# Substitutions in a nanobody designed against an Actinomycetota response regulator

The target is a response regulator transcription factor from Actinomycetota, possibly a single domain of it: MLAELEALVPVAADRRHASRRPDEALTPHEQEVLALVAEGRSNREIADRLYISAKTVSVHVSNILSKLAAGGRTEAVAIARRRGLLKD

The starting nanobody, numbered sequentially along its chain, is: QVQLVESGGGLVQAGASLRLSCAASGSGFSFDDYNMGWYRQAPGKQRELVAAILARSGWTNYADSVKGRFTISRDRAKNMVYLQMNSLKPEDTAVYYCNFGPARGPSNAGSWGQGTQVTVSS

Here is the predicted structure of the unmutated complex.
């Protein structure tokens, strides 16, 4: 019954991004960035807290969006909450 | 509310090693609440990041000029953050500061130590 549900899920993201299984691809550093994105912090604020450049934060955000197949930060946070990728 | 005290600085010859320590104290202090970094400031220059370690992941970051020579670490039981500095060069001469900043939440109220002088002679 549960395996049947998983087999029937449309994989539109897979047909466009078959090599991207986003639930297992976030690095620990990307998880740190995602947590702050979920708090509504700007890239500059995230950079300050993580001791990295805003450009590096922008790269991490782009990678997160790609791995979650999200069109933007708001959607990425929603997907991450649904998948249990955020603490609290 | 977190108080930071740096130690371990001094005058050394090029090629030598030093270990800087940053002792943290305060009521209710927890390393899981703070990202930690070492900065340095040479005369006439702006303060620059040297190394950082993140509270939860333990991920580290280093300035390019110190990669392979410096190592940041921490001891949660002793509330200590360390900077092991190997193969010191005259250009590493600076006042070194430790910094704790909140890892999460709306507050950006961090703490800085008073600094410890490192002087590397040729």
């Amino acid at each position: 019954m549960l395996a049947e549900l998983e087999a029937l899920v449309p994989v539109a993201a897979d047909r466009r991004h078959a090599s991207r299984r986003p639930d297992e691809a976030l690095t620990p550093h990307e998880q740190e960035v995602l947590a702050l994105v979920a708090e509504g912090r700007s890239n500059r604020e995230i950079a300050d807290r993580l001791y990295i450049s805003a450009k590096t934060v922008s790269v991490h955000v782009s990678n997160i969006l790609s791995k979650l197949a999200a069109g933007g930060r708001t959607e990425a946070v929603a997907i991450a909450r649904r998948r249990g990728l955020l603490k609290d | 509310q977190v108080q930071l005290v740096e130690s371990g600085g001094g005058l050394v010859q090029a090629g030598a090693s030093l270990r800087l320590s940053c002792a943290a104290s305060g009521s209710g202090f927890s390393f899981d609440d703070y990202n930690m970094g070492w900065y340095r400031q040479a005369p006439g220059k702006q303060r620059e990041l040297v190394a950082a370690i993140l509270a939860r992941s333990g991920w580290t970051n280093y300035a390019d000029s110190v990669k392979g020579r410096f190592t940041i670490s921490r001891d949660r039981a002793k509330n200590m953050v360390y900077l092991q500095m190997n193969s010191l060069k005259p250009e590493d001469t600076a006042v070194y500061y430790c910094n704790f900043g909140p890892a999460r939440g709306p507050s950006n109220a961090g703490s800085w130590g008073q600094g410890t002088q490192v002087t590397v002679s040729s």

All structures and binding effects described here are computed, so however plausible, they remain unmeasured predictions.

## Step 1: Methionine 36 to serine

Changing methionine 36 to serine in the binder's CDR1 ranks higher, and this variant becomes the parent sequence. Both side chains only graze the target's Tyr51. The gain appears elsewhere, as the backbone of binder Gly105 adds a hydrogen bond to target Arg41. A smaller residue may let the neighboring loops settle more comfortably.

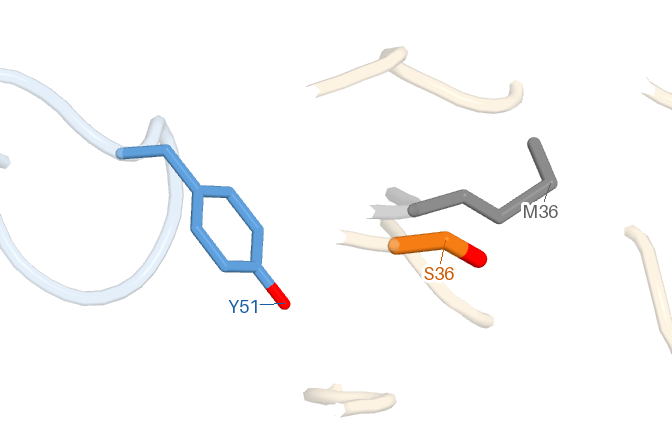
Methionine 36 to serine near target Tyr51, with the old side chain in gray, the new one in orange and target residues in blue. These views use one predicted model apiece and draw its polar contacts as dashes; only those that persist from model to model count as bonds in the text.

## Step 2: Asparagine 35 to aspartate

With asparagine 35 changed to aspartate, the design ranks far lower. In the parent sequence, this CDR1 residue hydrogen bonds to the backbone of target Arg49, lies against target Tyr51 and bonds to it through its own backbone. The variant cannot be placed reliably on the target. Aspartate has a similar shape, but trades a hydrogen bond donor for a negative charge, probably a poor match for a backbone carbonyl.

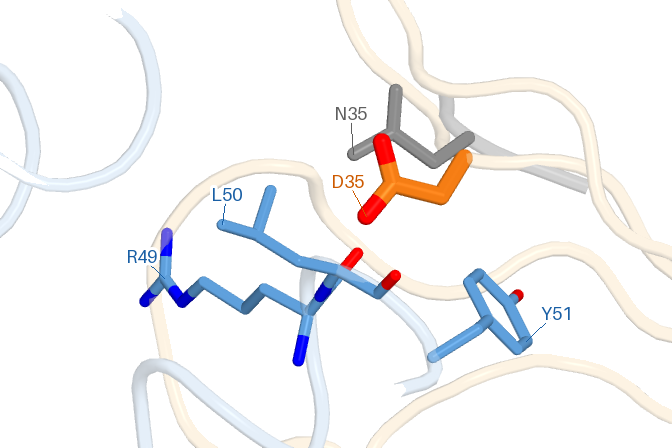
Asparagine 35 to aspartate, overlaid on the earlier pose beside target Arg49, Leu50 and Tyr51.

## Step 3: Serine 36 to tryptophan

Serine 36 to tryptophan ranks lower. The large ring adds nothing to serine's marginal contact with target Tyr51. Meanwhile, binder Ser57 stops resting against target Glu32, and binder Arg104 loses its contact with target Glu39 and its backbone hydrogen bond to target Arg49. The bulk seems to disturb other loops.

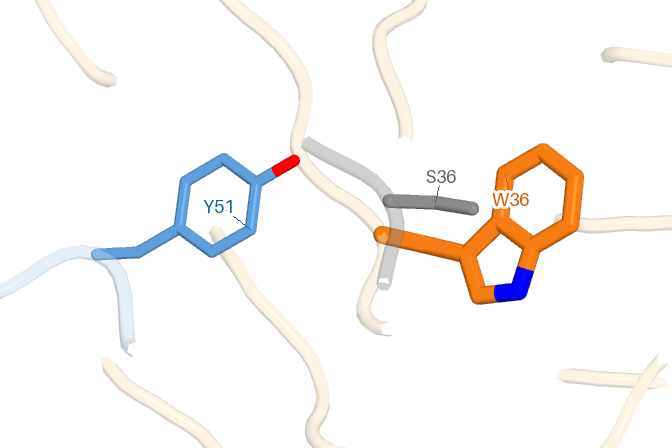
Serine 36 to tryptophan near target Tyr51.

## Step 4: Glycine 105 to glutamine

Substituting glycine 105 to glutamine in CDR3 lowers the ranking. The glycine backbone hydrogen bonds to the target's Glu39, Arg41 and Arg49, whereas glutamine merely brushes them. Binder Arg104 also slips off Glu39, and a new backbone bond from binder Gly101 to target Tyr51 does not compensate. Having no side chain probably lets glycine bring the loop close.

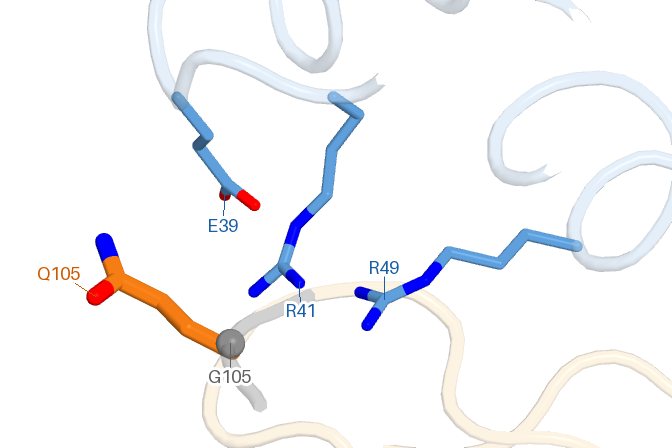
Glycine 105 to glutamine among target Glu39, Arg41 and Arg49.

## Step 5: Glycine 105 to isoleucine

The design ranks far lower with glycine 105 changed to isoleucine. Glycine's hydrogen bonds give way to faint contact with target Glu39 and Arg49, and binder Arg104 again leaves Glu39, although binder Asn99 and Gly101 gain contacts with target Tyr51. A branched, nonpolar side chain likely suits neither the loop's shape nor these charged surroundings.

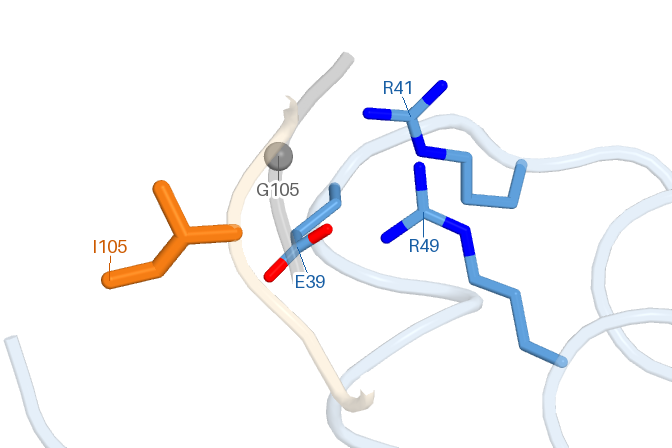
Glycine 105 to isoleucine among target Glu39, Arg41 and Arg49.

## Step 6: Glycine 105 to aspartate

Glycine 105 to aspartate also ranks far lower. No dependable binding arrangement emerges, so its contacts are unknown. Aspartate could in principle pair with the target's arginines, but it adds bulk where glycine fits closely, and the target's Glu39 and Glu45 may repel it.

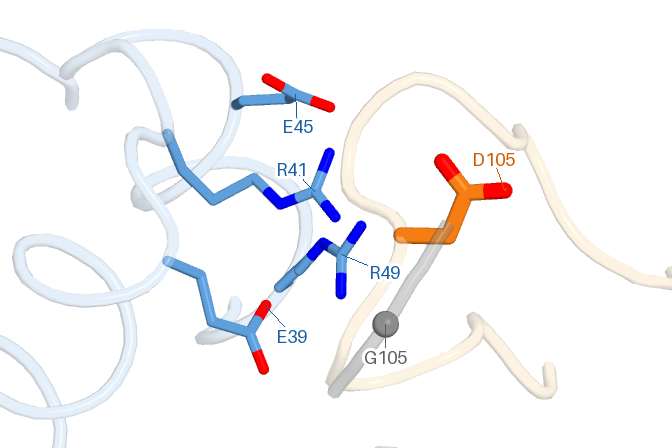
Glycine 105 to aspartate, overlaid on the earlier pose with target Glu39, Arg41, Glu45 and Arg49.

## Step 7: Arginine 56 to leucine

Changing arginine 56 to leucine in CDR2 leaves the ranking about level, and the parent sequence is kept. Arginine only skims the target's Glu32 and Asp88, and leucine skims Glu32 alone. With no salt bridge to lose, the positive charge appears to matter little.

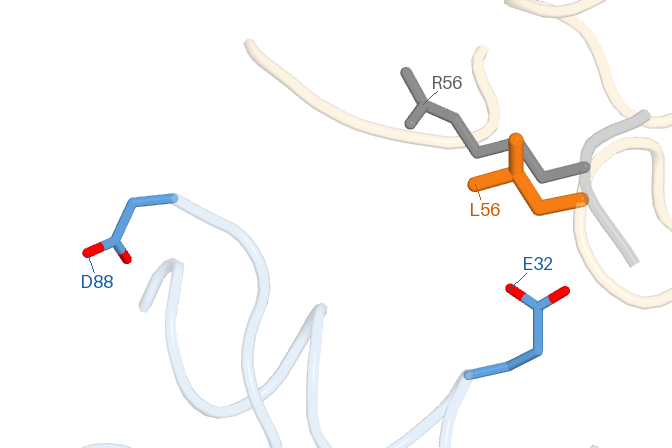
Arginine 56 to leucine near target Glu32 and Asp88.

## Step 8: Glycine 105 to serine

A lower ranking follows from glycine 105 to serine. Serine keeps the backbone bond to target Glu39 and offers its hydroxyl to Glu39 and Arg41, but glycine's backbone bonds to target Arg41 and Arg49 disappear. Binder Asn99 and Gly101 gain contacts with target Tyr51, and binder Pro102 meets Arg49. These additions apparently cannot replace glycine's backbone geometry.

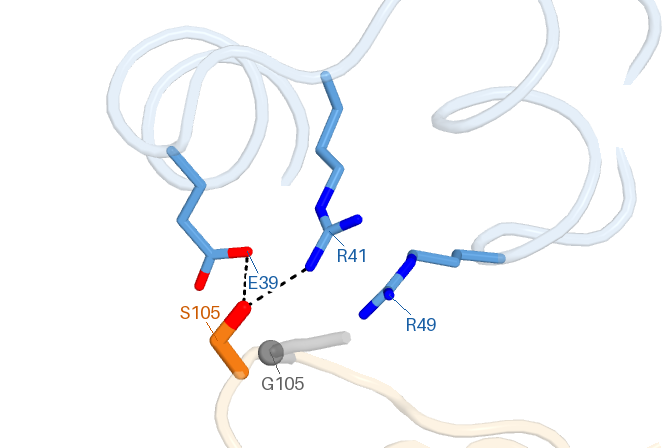
Glycine 105 to serine among target Glu39, Arg41 and Arg49.

## Step 9: Proline 106 to glycine

Proline 106 to glycine, in CDR3, ranks about the same and is not carried forward. Glycine retains proline's backbone hydrogen bond to target Arg49 and adds a bond to target Arg41. However, binder Arg104 loses its contact with target Glu39 and its backbone bond to Arg49, so the changes may cancel.

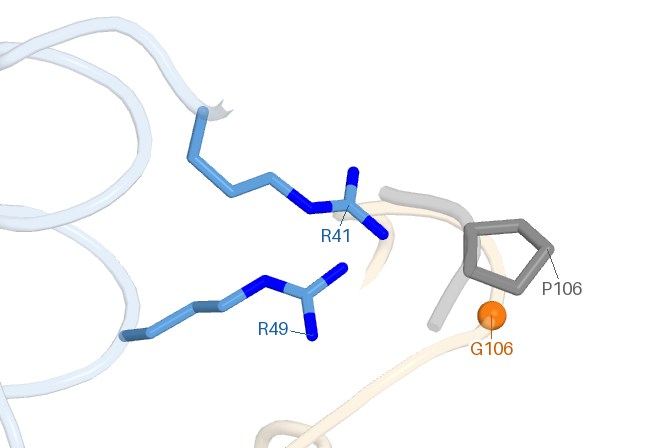
Proline 106 to glycine beside target Arg41 and Arg49.

## Step 10: Arginine 104 to asparagine

The ranking falls far lower when arginine 104 is changed to asparagine. This CDR3 arginine forms a salt bridge with target Glu32, lies along target Ala35 and Glu39, and bonds through its backbone to target Arg49. Without it, the nanobody's position becomes uncertain. Short, neutral asparagine presumably lacks both the reach and the charge needed.

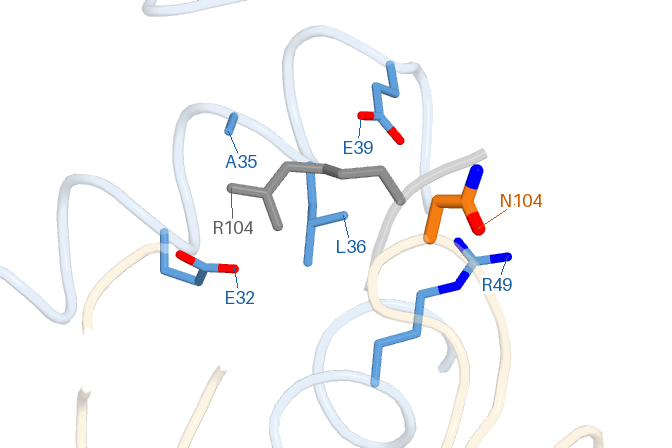
Arginine 104 to asparagine with target Glu32, Ala35, Leu36, Glu39 and Arg49.

## Step 11: Asparagine 35 to tyrosine

Asparagine 35 to tyrosine ranks far lower. As with aspartate, no convincing complex is predicted. The ring is probably too large for the spot where asparagine meets the backbone of target Arg49, and it cannot reproduce the amide's bonding geometry.

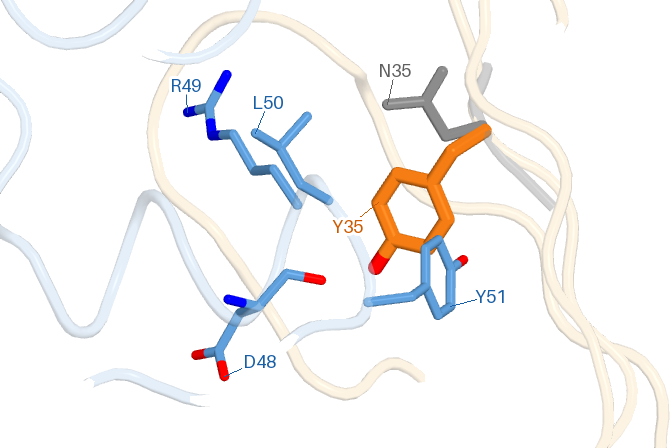
Asparagine 35 to tyrosine, overlaid on the earlier pose beside target Asp48, Arg49, Leu50 and Tyr51.

## Step 12: Serine 36 to histidine

With serine 36 changed to histidine, the design ranks lower. Like serine, histidine hardly reaches target Tyr51, while binder Asn99 and Gly101 gain contacts with that tyrosine. The contacts do not explain the drop, though serine now outranks methionine, tryptophan and histidine, suggesting a preference for small size.

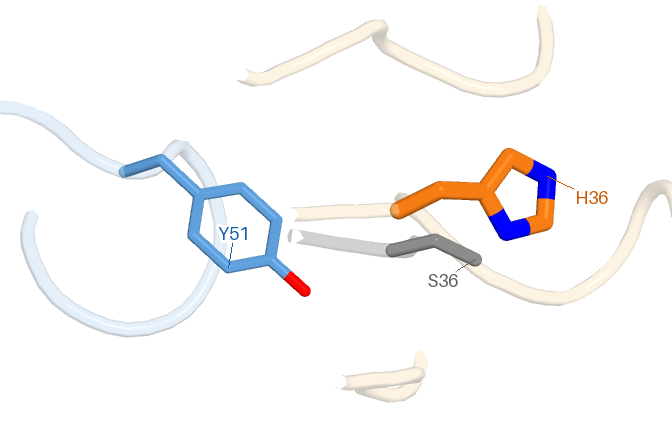
Serine 36 to histidine near target Tyr51.

## Step 13: Serine 107 to histidine

Serine 107 to histidine, in CDR3, makes little difference to the ranking, so serine stays. Its hydrogen bond to target Glu45 gives way to a glancing contact with target Arg49, while binder Ser57 picks up contact with target Pro28. The Glu45 bond seems dispensable.

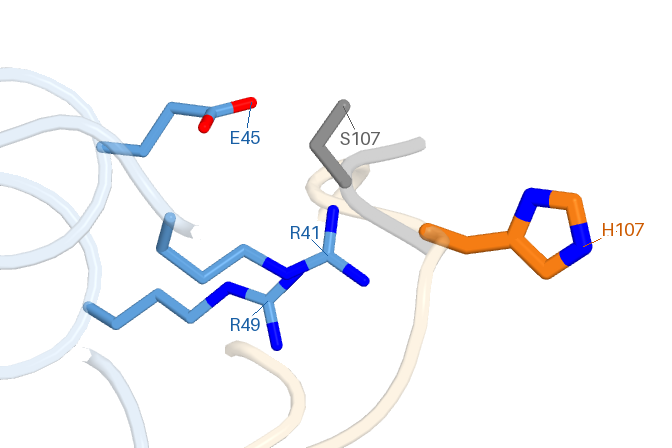
Serine 107 to histidine near target Arg41, Glu45 and Arg49.

## Step 14: Serine 57 to leucine

Changing serine 57 to leucine in CDR2 ranks lower. Serine hydrogen bonds to target Glu32 through both its backbone and its hydroxyl. Leucine spreads across the target's Pro28, His29 and Glu32 without those bonds, and binder Leu54 loses touch with Glu32. Binder Asn108 gains a bond to target Arg49, but the glutamate appears better served by a polar partner than by broader nonpolar contact.

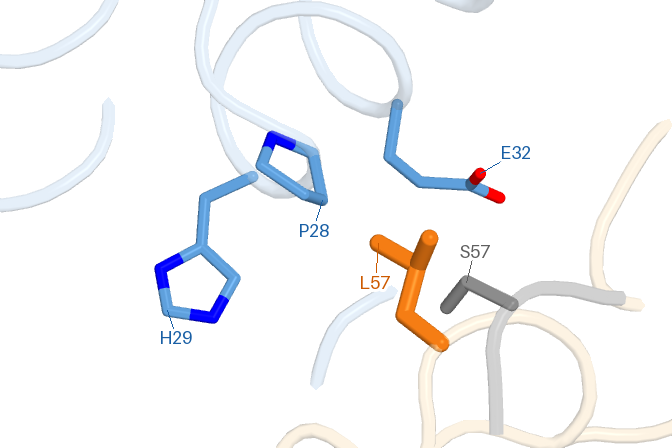
Serine 57 to leucine against target Pro28, His29 and Glu32.

## Step 15: Alanine 103 to isoleucine

The variant with alanine 103 changed to isoleucine ranks lower. Neither residue at this CDR3 position makes much contact with target Leu36 or Arg49. Binder Gly101 gains a backbone bond to target Tyr51, but binder Leu54 and Ser57 no longer rest against target Glu32, and Ser57 loses its backbone bond there. The added bulk may shift how CDR2 sits.

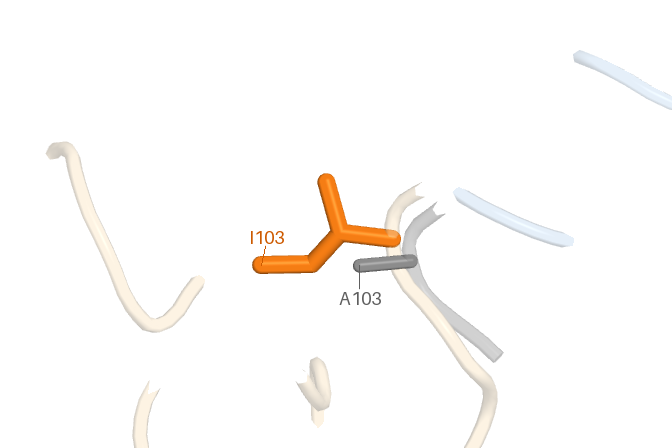
Alanine 103 to isoleucine, with no target residue close enough to be drawn.

## Step 16: Glycine 101 to arginine

Glycine 101 to arginine, in CDR3, ranks higher and joins Ser36 in the parent sequence. Glycine scarcely meets target Tyr51, whereas arginine lies across the target's Asp48, Arg49 and Tyr51 and hydrogen bonds to the Asp48 backbone. New hydrogen bonds also link binder Gly37 to Tyr51, and binder Ser107 and Asn108 to Arg49. The long side chain seems to fill unused space and steady the surrounding loops.

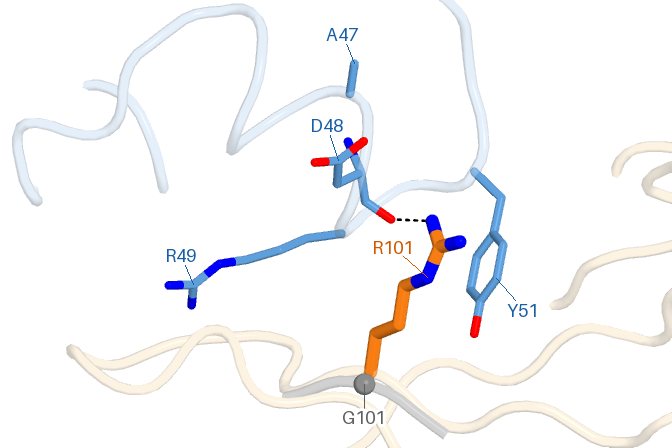
Glycine 101 to arginine beside target Ala47, Asp48, Arg49 and Tyr51.

## Step 17: Asparagine 35 to methionine

Against the updated parent sequence, asparagine 35 to methionine ranks far lower. Methionine nestles against target Leu50 and Tyr51 but gives up asparagine's hydrogen bonds. Binder Gly37 and Ser57 lose backbone bonds too, and binder Leu54 leaves Leu50. New contacts from binder Trp59 and Arg101 do not make up for this. Together with aspartate and tyrosine, the result points to a specific need for asparagine's small, neutral amide.

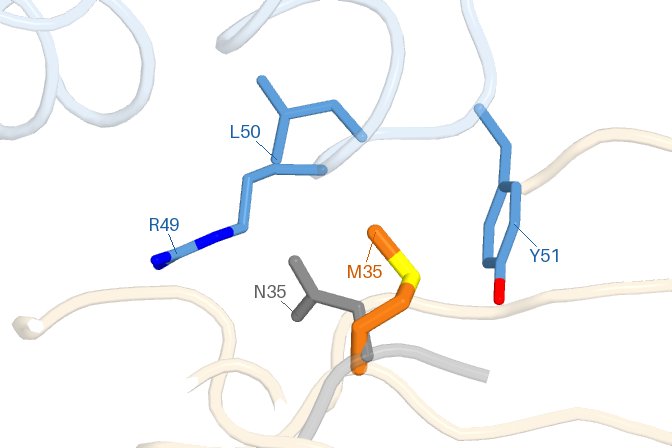
Asparagine 35 to methionine against target Arg49, Leu50 and Tyr51.

## Step 18: Glycine 105 to serine

Glycine 105 to serine, now alongside Arg101, again ranks lower. Serine hydrogen bonds to target Glu39 and Arg41 but loses glycine's backbone bonds to Arg41 and Arg49. Binder Arg101 gains a salt bridge with target Asp48, yet it and binder Asn108 lose contacts with Arg49, and binder Arg104 comes away from Glu39. Even a small side chain appears to unsettle this loop.

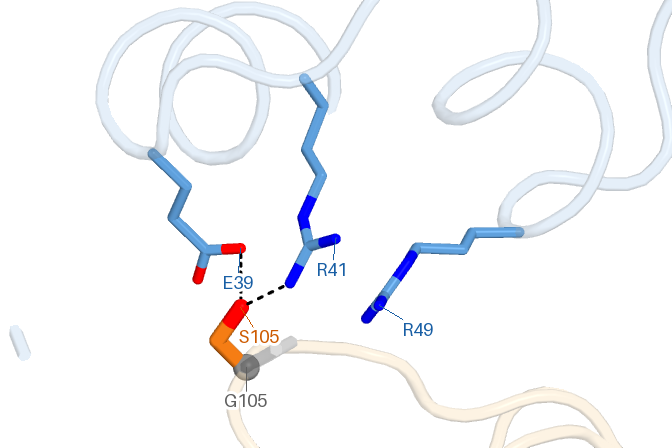
Glycine 105 to serine in the Arg101 design, with target Glu39, Arg41 and Arg49.

## What the predictions favor against this target

The best design combines methionine 36 to serine with glycine 101 to arginine. It ranks far higher than the starting nanobody, and its interface is predicted with moderate confidence.

Its sequence is: QVQLVESGGGLVQAGASLRLSCAASGSGFSFDDYNSGWYRQAPGKQRELVAAILARSGWTNYADSVKGRFTISRDRAKNMVYLQMNSLKPEDTAVYYCNFRPARGPSNAGSWGQGTQVTVSS

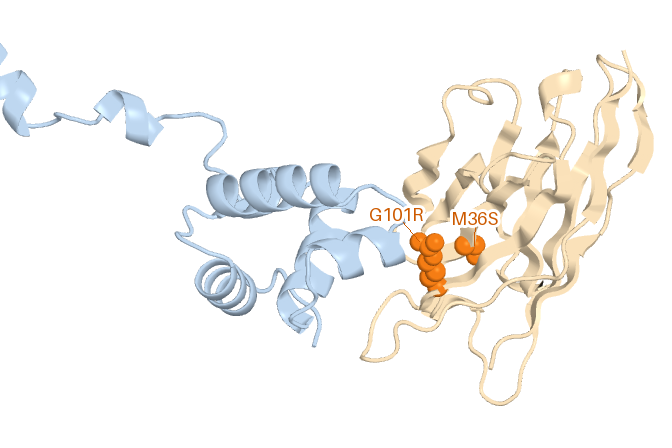
The final complex, with the target in pale blue, the binder in pale orange and the side chains that differ from the start as orange spheres.

The modelled interface centers on the target's Tyr51, surrounded by binder Asn35, Tyr39, Leu49, Ala52, Asn99 and Arg101, with further hydrogen bonds from Gly37 and Asn61. Here the predictions favor asparagine at binder position 35 and a long arginine at 101, each bonding to the target's backbone.

The target's Glu32 is best matched by the positive charge of binder Arg104 and the small hydroxyl side chain of Ser57. Its Glu39, Arg41 and Arg49 favor close contact with bare backbone, which binder Gly105 supplies. Binder positions 56, 106 and 107 tolerate the substitutions tried, without benefit.

The predictions argue against bulk at binder positions 36 and 103, any of the tested side chains at 105, and a shorter, neutral residue at 104. Above all, they favor keeping well-placed hydrogen bonds at 35, 57 and 105 over trading them for more nonpolar contact.